Designing a minibinder against a plant U-box domain

The site on this target posed a problem of mixed chemistry. Hydrophobic side chains lay among polar groups and exposed loop backbone, so a binder had to cover the former without stripping the latter of water and leaving them unpaired. The target was a U-box domain-containing protein from Pentapetalae, possibly one domain of a longer chain, and the binder was a helical protein of 76 residues.

Target sequence: MDDIEVPTYFICPISLQIMKDPVTAATGITYDRESIEHWLLTCKNTTCPVTQQPLPPDSDLTPNHTLRRLIQAWCIDNASLGVDRIPIDPETFPRQIPFL

Starting binder sequence: GRLRPILRRLQIRGPNITYRELRRHGFRSAEEFKREYRRALARESRTVRNNPAALEFNEARLDRWIEQGKIRFEEQ

Predicted structure:
Amino acid sequence: MDDIEVPTYFICPISLQIMKDPVTAATGITYDRESIEHWLLTCKNTTCPVTQQPLPPDSDLTPNHTLRRLIQAWCIDNASLGVDRIPIDPETFPRQIPFL
Amino acid sequence: GRLRPILRRLQIRGPNITYRELRRHGFRSAEEFKREYRRALARESRTVRNNPAALEFNEARLDRWIEQGKIRFEEQ
């Protein structure tokens, strides 16, 4: 059975998908940028999804570059299973036609 | 359960799921899939269980994927 277990540390707590752009909120929890921004700005939530502590909508989200590289390496190592969908670097390569 | 492979698929490959793939796992309609998806999220995620807004967030995202044609319940 080809049952890959994705490390839970790579999964965004809100979207339950592998993070494309891991950012760490003021509460210390790391999310995918798109998901936490949507949560705070579009859905107008004012708390951290995981801890439920206050999280101001304009608070800084700190890129977690180390985690991003670990996730990218994991996706490369598992590319035969279709995990090669994470952009190399969103800041360096703005969204383009996917490599798929 | 039959949802576990689909949840793993979403985690790994994202939402581009074909009609044929959904039928292979026994899903026949968006309504059936959404019902099972909601149950599976609650079983697999403490965040979703503890935070009703997190469930709503995920359900809205699923609806958007279906509207965008990323999860297809029809051949065309």

However plausible they seem, all the structures and binding effects described here were computed, not measured.

In the starting model, the binder's first helix lay along target Ile4, Val6, Ile11 and Gln17. Its third helix and the following loop covered target Leu16, its fourth helix reached target Pro49, and its fifth faced target Ile14, Ser35, His38 and Trp39. Every replacement below was made in the binder, and each design was built on and compared with the current lead, initially the starting sequence.

Design 1. The replacements were p.Asn50Asp, p.Asn51Glu and p.Arg61Tyr. Asn50 had hydrogen-bonded through its backbone to target Gln52, Asn51 had bonded to the backbone of target Pro49, and Arg61 had grazed target Ser15, Gln17 and Ser35. When these were introduced into the current lead, predicted binding was greatly weakened. No reliable complex emerged. Glutamate cannot donate a side-chain hydrogen bond as asparagine can, which may have contributed.

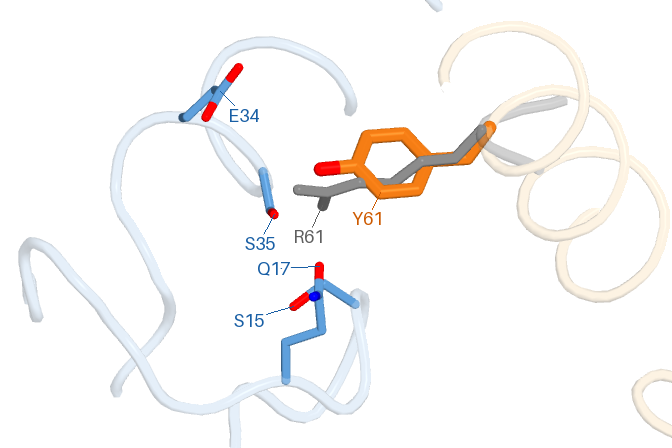
The p.Arg61Tyr replacement laid onto the earlier pose near target Ser15, Gln17 and Ser35, with the old side chain gray, the new one orange and target residues blue. Only one of the repeated predictions is pictured each time, with dashes for its possible hydrogen bonds; the text counts only contacts that most of the models share.

Design 2. In p.Ala54Asp, the residue replaced had rested against target Trp39. All told, the variant was predicted to bind far more weakly. Its position on the target was uncertain. A carboxylate at this spot would probably lose water against the indole ring without finding a compensating partner.

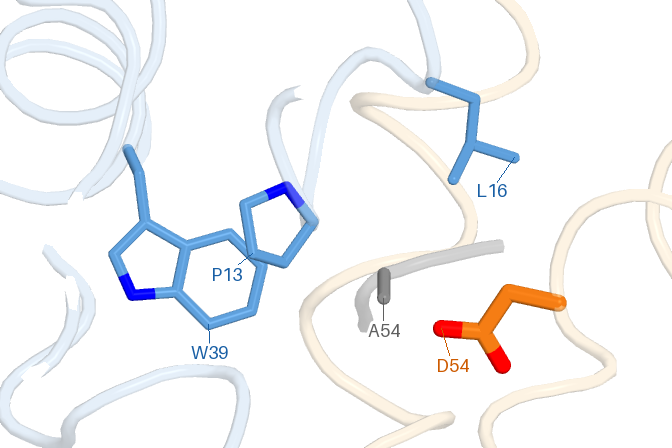
The p.Ala54Asp replacement laid onto the earlier pose near target Pro13, Leu16 and Trp39.

Design 3. This combined p.Arg8His, p.Leu10Arg and p.Phe57Asn. Arg8 had hydrogen-bonded to the backbone of target Ile4, the Leu10 backbone had bonded to target Gln17, and Phe57 had lain among target Ile14, Ser35, His38 and Trp39. The variant lost much of its predicted affinity and had no dependable pose. Removal of the broad aromatic contact was a plausible cause, though it was not tested alone.

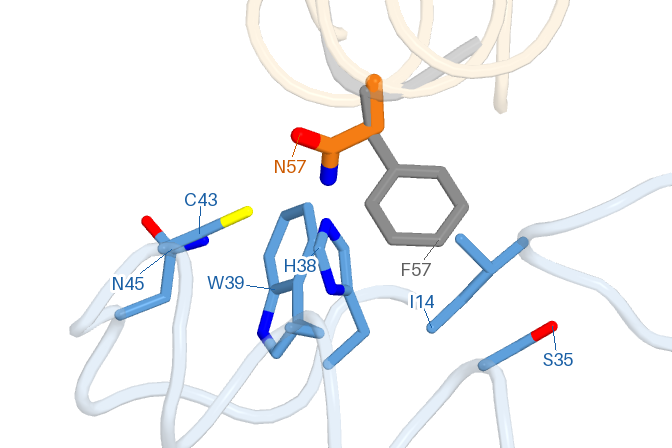
The p.Phe57Asn replacement laid onto the earlier pose among target Ile14, Ser35, His38 and Trp39.

Design 4. Next came p.Gln11Met, p.Pro15Lys and p.Phe57Ala. Gln11 had touched target Ile11, Pro15 had brushed target Gln17, and Phe57 had filled the patch just described. With these in the current lead, modelled binding fell sharply, and the binder could not be placed with confidence. Alanine would leave the ring's space largely empty, but the other replacements may also have mattered.

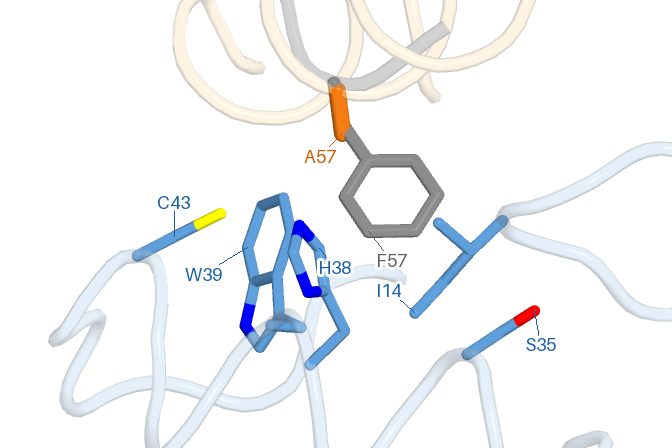
The p.Phe57Ala replacement laid onto the earlier pose among target Ile14, His38 and Trp39.

Design 5. The replacement p.Leu41Ile altered a third-helix residue that had contacted target Leu16. Overall, the variant was predicted to bind more strongly, and it became the current lead. Ile41 met the same leucine, while the bond from binder Leu10 to target Gln17 disappeared. The contacts did not explain the gain, although branching closer to the backbone may have given a better hydrophobic fit.

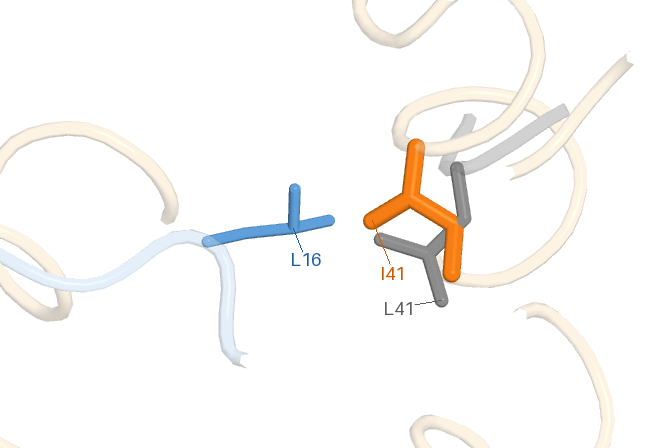
The p.Leu41Ile replacement beside target Leu16.

Design 6. This carried p.Ile12Leu, p.Asn51Thr and p.Phe57Trp. Ile12 had touched target Ile4 and Val6, Asn51 had engaged target Pro49 and Gln52, and Phe57 had spanned target Ile14, Ser35, His38, Trp39 and Cys43. The variant suffered a large loss of computed affinity. The binder shifted, and Leu12 formed a backbone bond with target Asp84, but Thr51 lacked the hydrogen bond to target Pro49. Trp57 reached target Ser15 and Glu34 while leaving Trp39 and Cys43. The larger ring may have helped displace the binder.

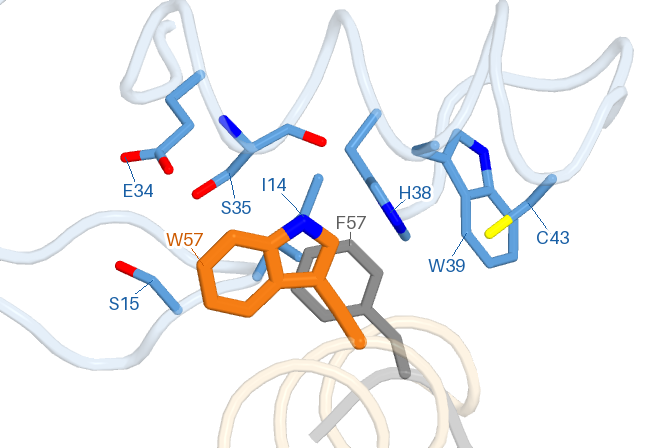
The p.Phe57Trp replacement among target Ile14, Glu34, Ser35, His38 and Trp39.

Design 7. Here p.Arg8Phe, p.Val48Ala and p.Asn51Tyr were combined. Arg8 and Asn51 had bonded to the backbone of target Ile4 and Pro49, respectively, and Val48 had skimmed target Leu16. When these entered the current lead, predicted binding was much weakened. In a shifted pose, Phe8 lay against target Ile4, but neither Ala48 nor Tyr51 held a steady contact. Losing hydrogen bonds at both ends of the interface may have loosened the binder.

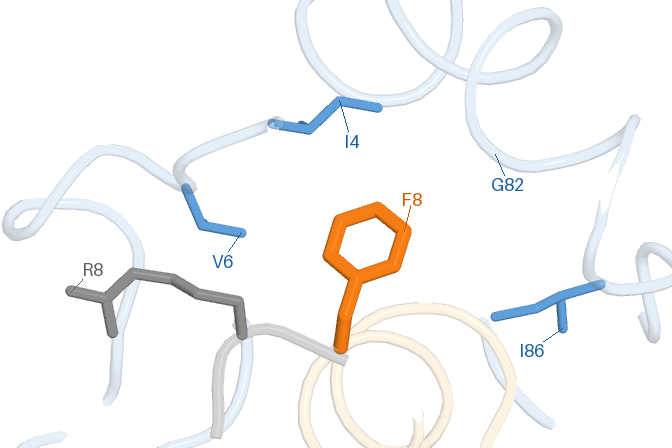
The p.Arg8Phe replacement near target Ile4 and Val6.

Design 8. The replacements were p.Leu10Lys, p.Gln11Ile and p.Ala54Arg. Leu10 had lightly touched target Gln17, Gln11 had met target Ile11, and Ala54 had adjoined target Trp39. All told, the variant was expected to bind far more weakly, and no credible pose was found. Together with design 2, this suggested that position 54 tolerated charge poorly, although arginine's effect was not isolated.

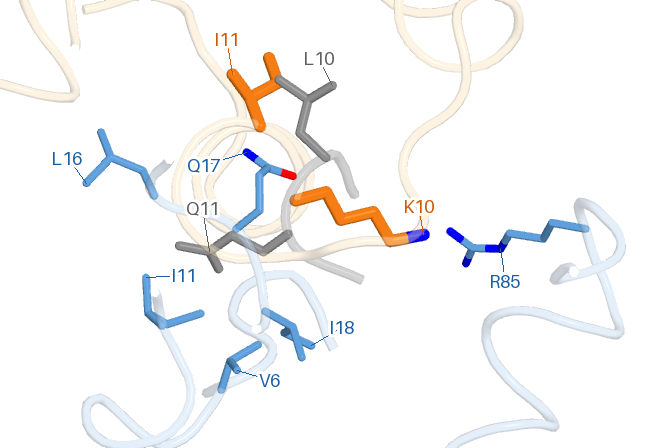
The p.Leu10Lys and p.Gln11Ile replacements laid onto the earlier pose near target Ile11, Leu16 and Gln17.

Design 9. In p.Leu10His, the leucine at the edge of target Gln17 was changed alone. The variant lost predicted affinity. His10 restored the backbone hydrogen bond to target Gln17, so the contacts offered no explanation. Histidine, a poorer helix former than leucine, may have supported the binder's first helix less well.

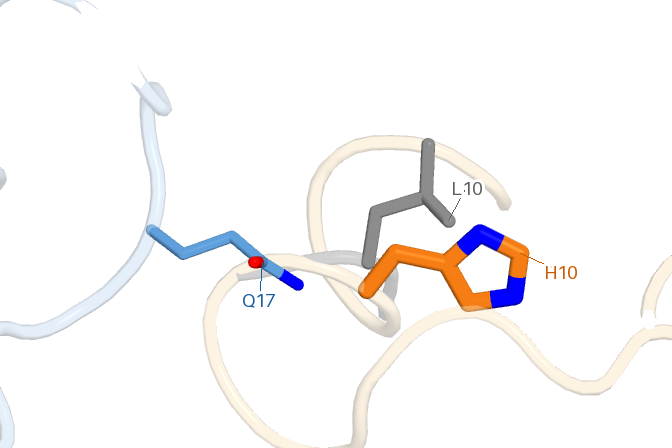
The p.Leu10His replacement beside target Gln17.

Design 10. The replacement p.Arg61Lys changed a residue that, in the current lead, touched target Ser15 and bonded to its backbone. When it was introduced, predicted binding was left essentially unchanged, and the current lead was retained. Lys61 preserved the hydrogen bond, suggesting that either long, positively charged donor could serve.

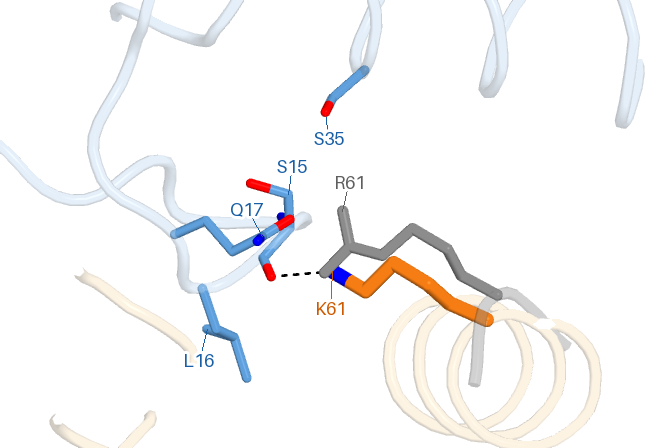
The p.Arg61Lys replacement near target Ser15 and Gln17.

Design 11. With p.Ile41Glu, the side chain covering target Leu16 was exchanged again. In sum, the variant bound far more weakly in the prediction, with no trustworthy pose. Leucine and isoleucine had both offered a nonpolar surface here, whereas glutamate presumably faced the cost of burying a charge against hydrocarbon.

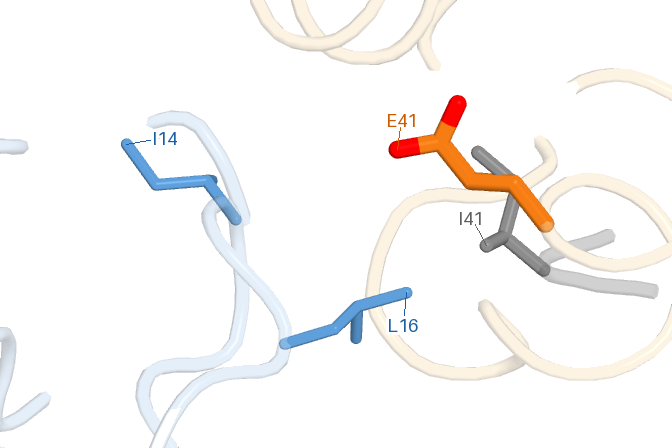
The p.Ile41Glu replacement near target Ile14 and Leu16.

Design 12. This joined p.Arg4Thr, p.Ile41Asp and p.Arg61Ile. Arg4 had formed salt bridges with target Asp3 and Glu5, Ile41 had covered target Leu16, and Arg61 had bonded to the backbone of target Ser15. The variant's predicted affinity dropped steeply, and its placement was unresolved. By analogy with design 11, Asp41 might have sufficed, but the other replacements also removed polar interactions.

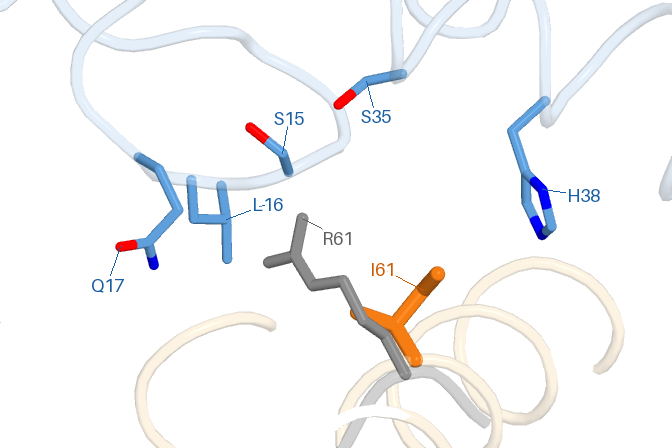
The p.Arg61Ile replacement laid onto the earlier pose near target Ser15, Gln17 and Ser35.

Design 13. In p.Arg13Ile, the original residue had bonded to the backbone of target Leu81 and touched target Gly82. When the replacement was made, computed binding stayed about the same, and it was not carried forward. Ile13 contacted target Met1 instead. This peripheral position apparently accepted either a charged or a nonpolar side chain.

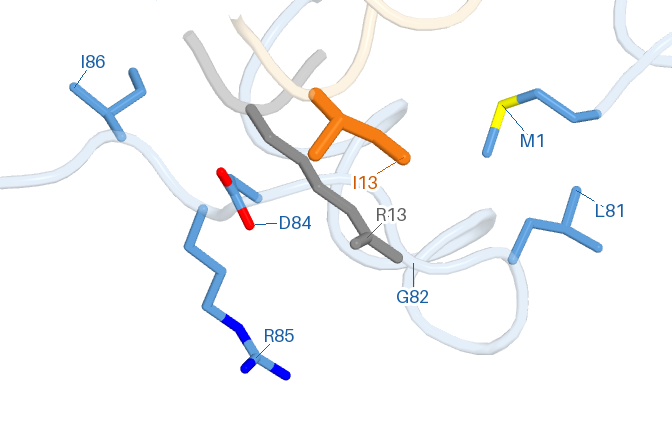
The p.Arg13Ile replacement near target Met1, Leu81 and Gly82.

Design 14. This brought together p.Ile12Ser, p.Ala53Glu and p.Phe57Tyr. Ile12 had contacted target Ile4 and Val6, Ala53 had touched target Trp39, and Phe57 had occupied the patch between target Ile14 and Cys43. All told, the variant was predicted to bind more strongly, and it became the current lead. Ser12 still met target Ile4, Glu53 lay along target Trp39 and Cys43, and Tyr57 hydrogen-bonded to target Ser35 while touching Ile14, Ser15 and His38. Elsewhere, binder Gln11 bonded to the backbone of target Leu16, and binder Ala54 left target Trp39. A ring bearing a hydroxyl plausibly suited this partly polar patch, but no single replacement could be credited.

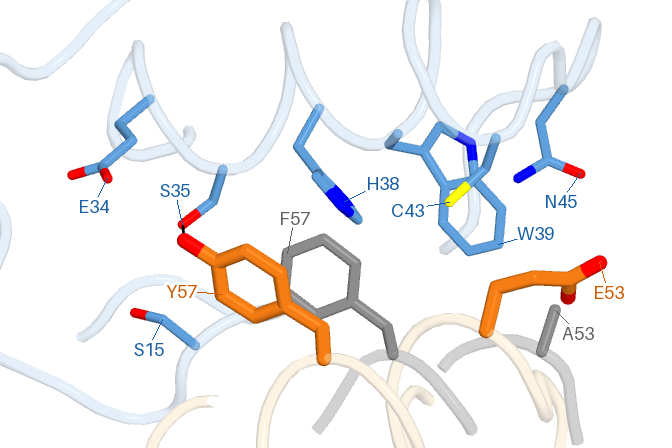
The p.Phe57Tyr and p.Ala53Glu replacements near target Ser35, His38, Trp39 and Cys43.

Design 15. The replacement p.Asn58Leu altered a residue that had bonded to the backbone of target Ile14 and touched target Ser15. The variant lost a great deal of predicted affinity. Leu58 contacted target Ser15 and Leu16 but made no hydrogen bond, and binder Gln11 and Val48 lost their hold on target Leu16. A short polar side chain probably fitted this stretch of backbone better.

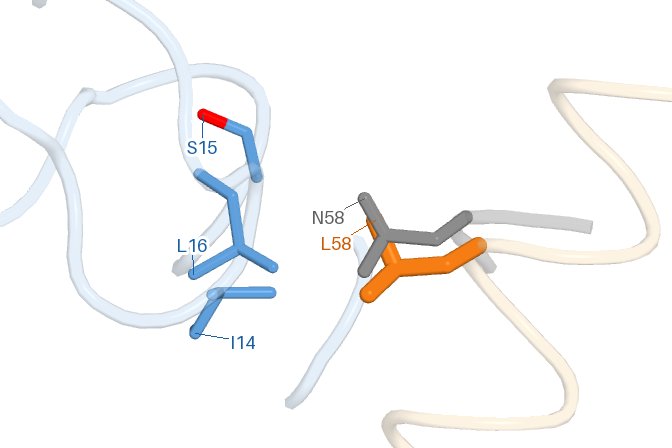
The p.Asn58Leu replacement beside target Ile14, Ser15 and Leu16.

Design 16. This comprised p.Glu21Phe, p.Tyr57Phe and p.Asn58Gln. Glu21 had made no steady target contact, Tyr57 had bonded to target Ser35, and Asn58 to the backbone of target Ile14. When these were introduced, predicted binding was greatly weakened. Phe21 stayed clear of the target, and Phe57 touched only target Ile14 and His38. Gln58 bonded to the backbone of target Ile14 and Ser15 but, like Leu58, reached target Leu16, and the same Gln11 and Val48 contacts vanished. Crowding at position 58 and loss of the hydroxyl may both have contributed.

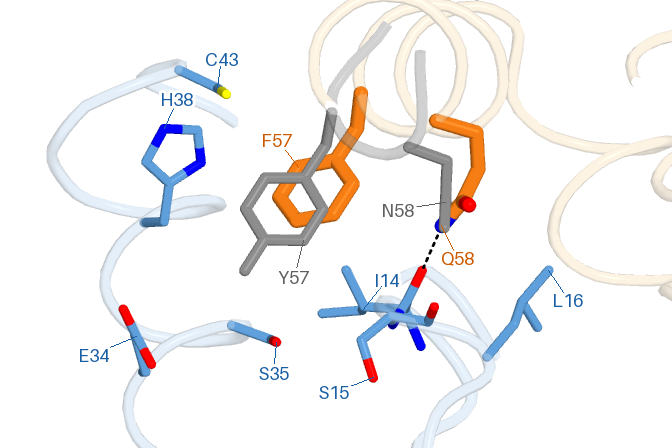
The p.Tyr57Phe and p.Asn58Gln replacements near target Ile14, Ser15, Leu16 and Ser35.

Design 17. The replacements were p.Arg13Met, p.Asn51Asp and p.Tyr57Phe. Arg13 had touched target Gly82, Asn51 had met target Trp39 and bonded to the backbone of target Pro49, and Tyr57 had bonded to target Ser35. Altogether, the variant was predicted to bind far more weakly, and no convincing complex formed. Since position 13 had tolerated change, the likelier causes were the missing hydroxyl and an aspartate facing a backbone carbonyl.

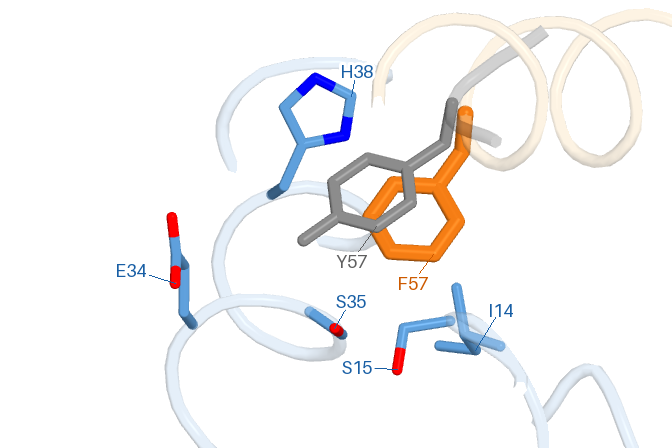
The p.Tyr57Phe replacement laid onto the earlier pose near target Ile14, Ser35 and His38.

Design 18. In p.Ser45Leu, the residue exchanged lay in a loop against target Leu16. The variant lost much of its modelled affinity. Leu45 only grazed target Pro13 and Leu16, while binder Thr47 parted from target Pro13 and Pro49, and binder Gln11 lost its bond to target Leu16. The bulkier side chain probably did not fit and disturbed its neighbours.

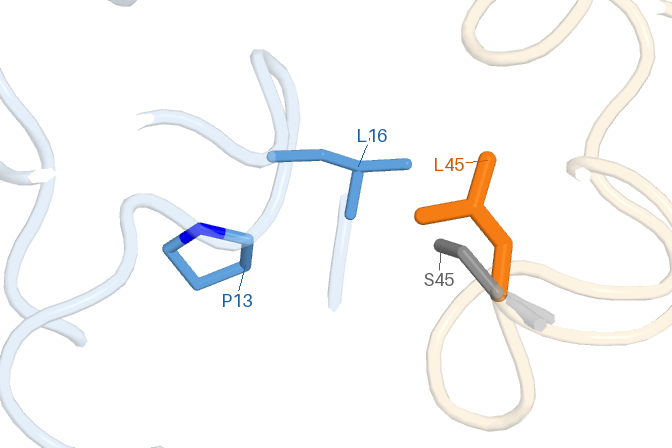
The p.Ser45Leu replacement near target Pro13 and Leu16.

The best overall was design 14, carrying p.Ile12Ser, p.Leu41Ile, p.Ala53Glu and p.Phe57Tyr. It was predicted to bind far better than the starting sequence, with a confidently modelled interface.

Final binder sequence: GRLRPILRRLQSRGPNITYRELRRHGFRSAEEFKREYRRAIARESRTVRNNPEALEYNEARLDRWIEQGKIRFEEQ

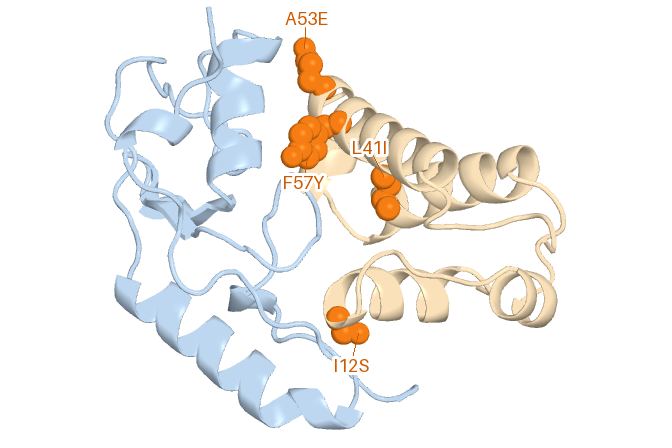
The final complex, with the target pale blue, the binder pale orange and the side chains that differ from the start shown as orange spheres.

The predictions favored a close nonpolar cover for target Leu16, with isoleucine at binder position 41, supported by Val48 and a small Ser45. They favored an aromatic ring at position 57 against target Ile14 and His38, with tyrosine's hydroxyl reaching target Ser35 and Glu53 lying along target Trp39, although these two residues were only introduced together, alongside Ser12. Exposed target backbone was best met by hydrogen-bond donors: binder Asn58 at target Ile14, Asn51 at target Pro49, Gln11 at target Leu16, and arginine or lysine at position 61 for target Ser15. Position 13 was permissive. The clearest things to avoid, judged from single replacements, were an acid at position 41 or 54, leucine at 45 or 58, and, less severely, histidine at 10. Designs that shrank or enlarged the ring system at 57, or replaced Asn51, were also predicted to bind poorly, though always in company with other changes.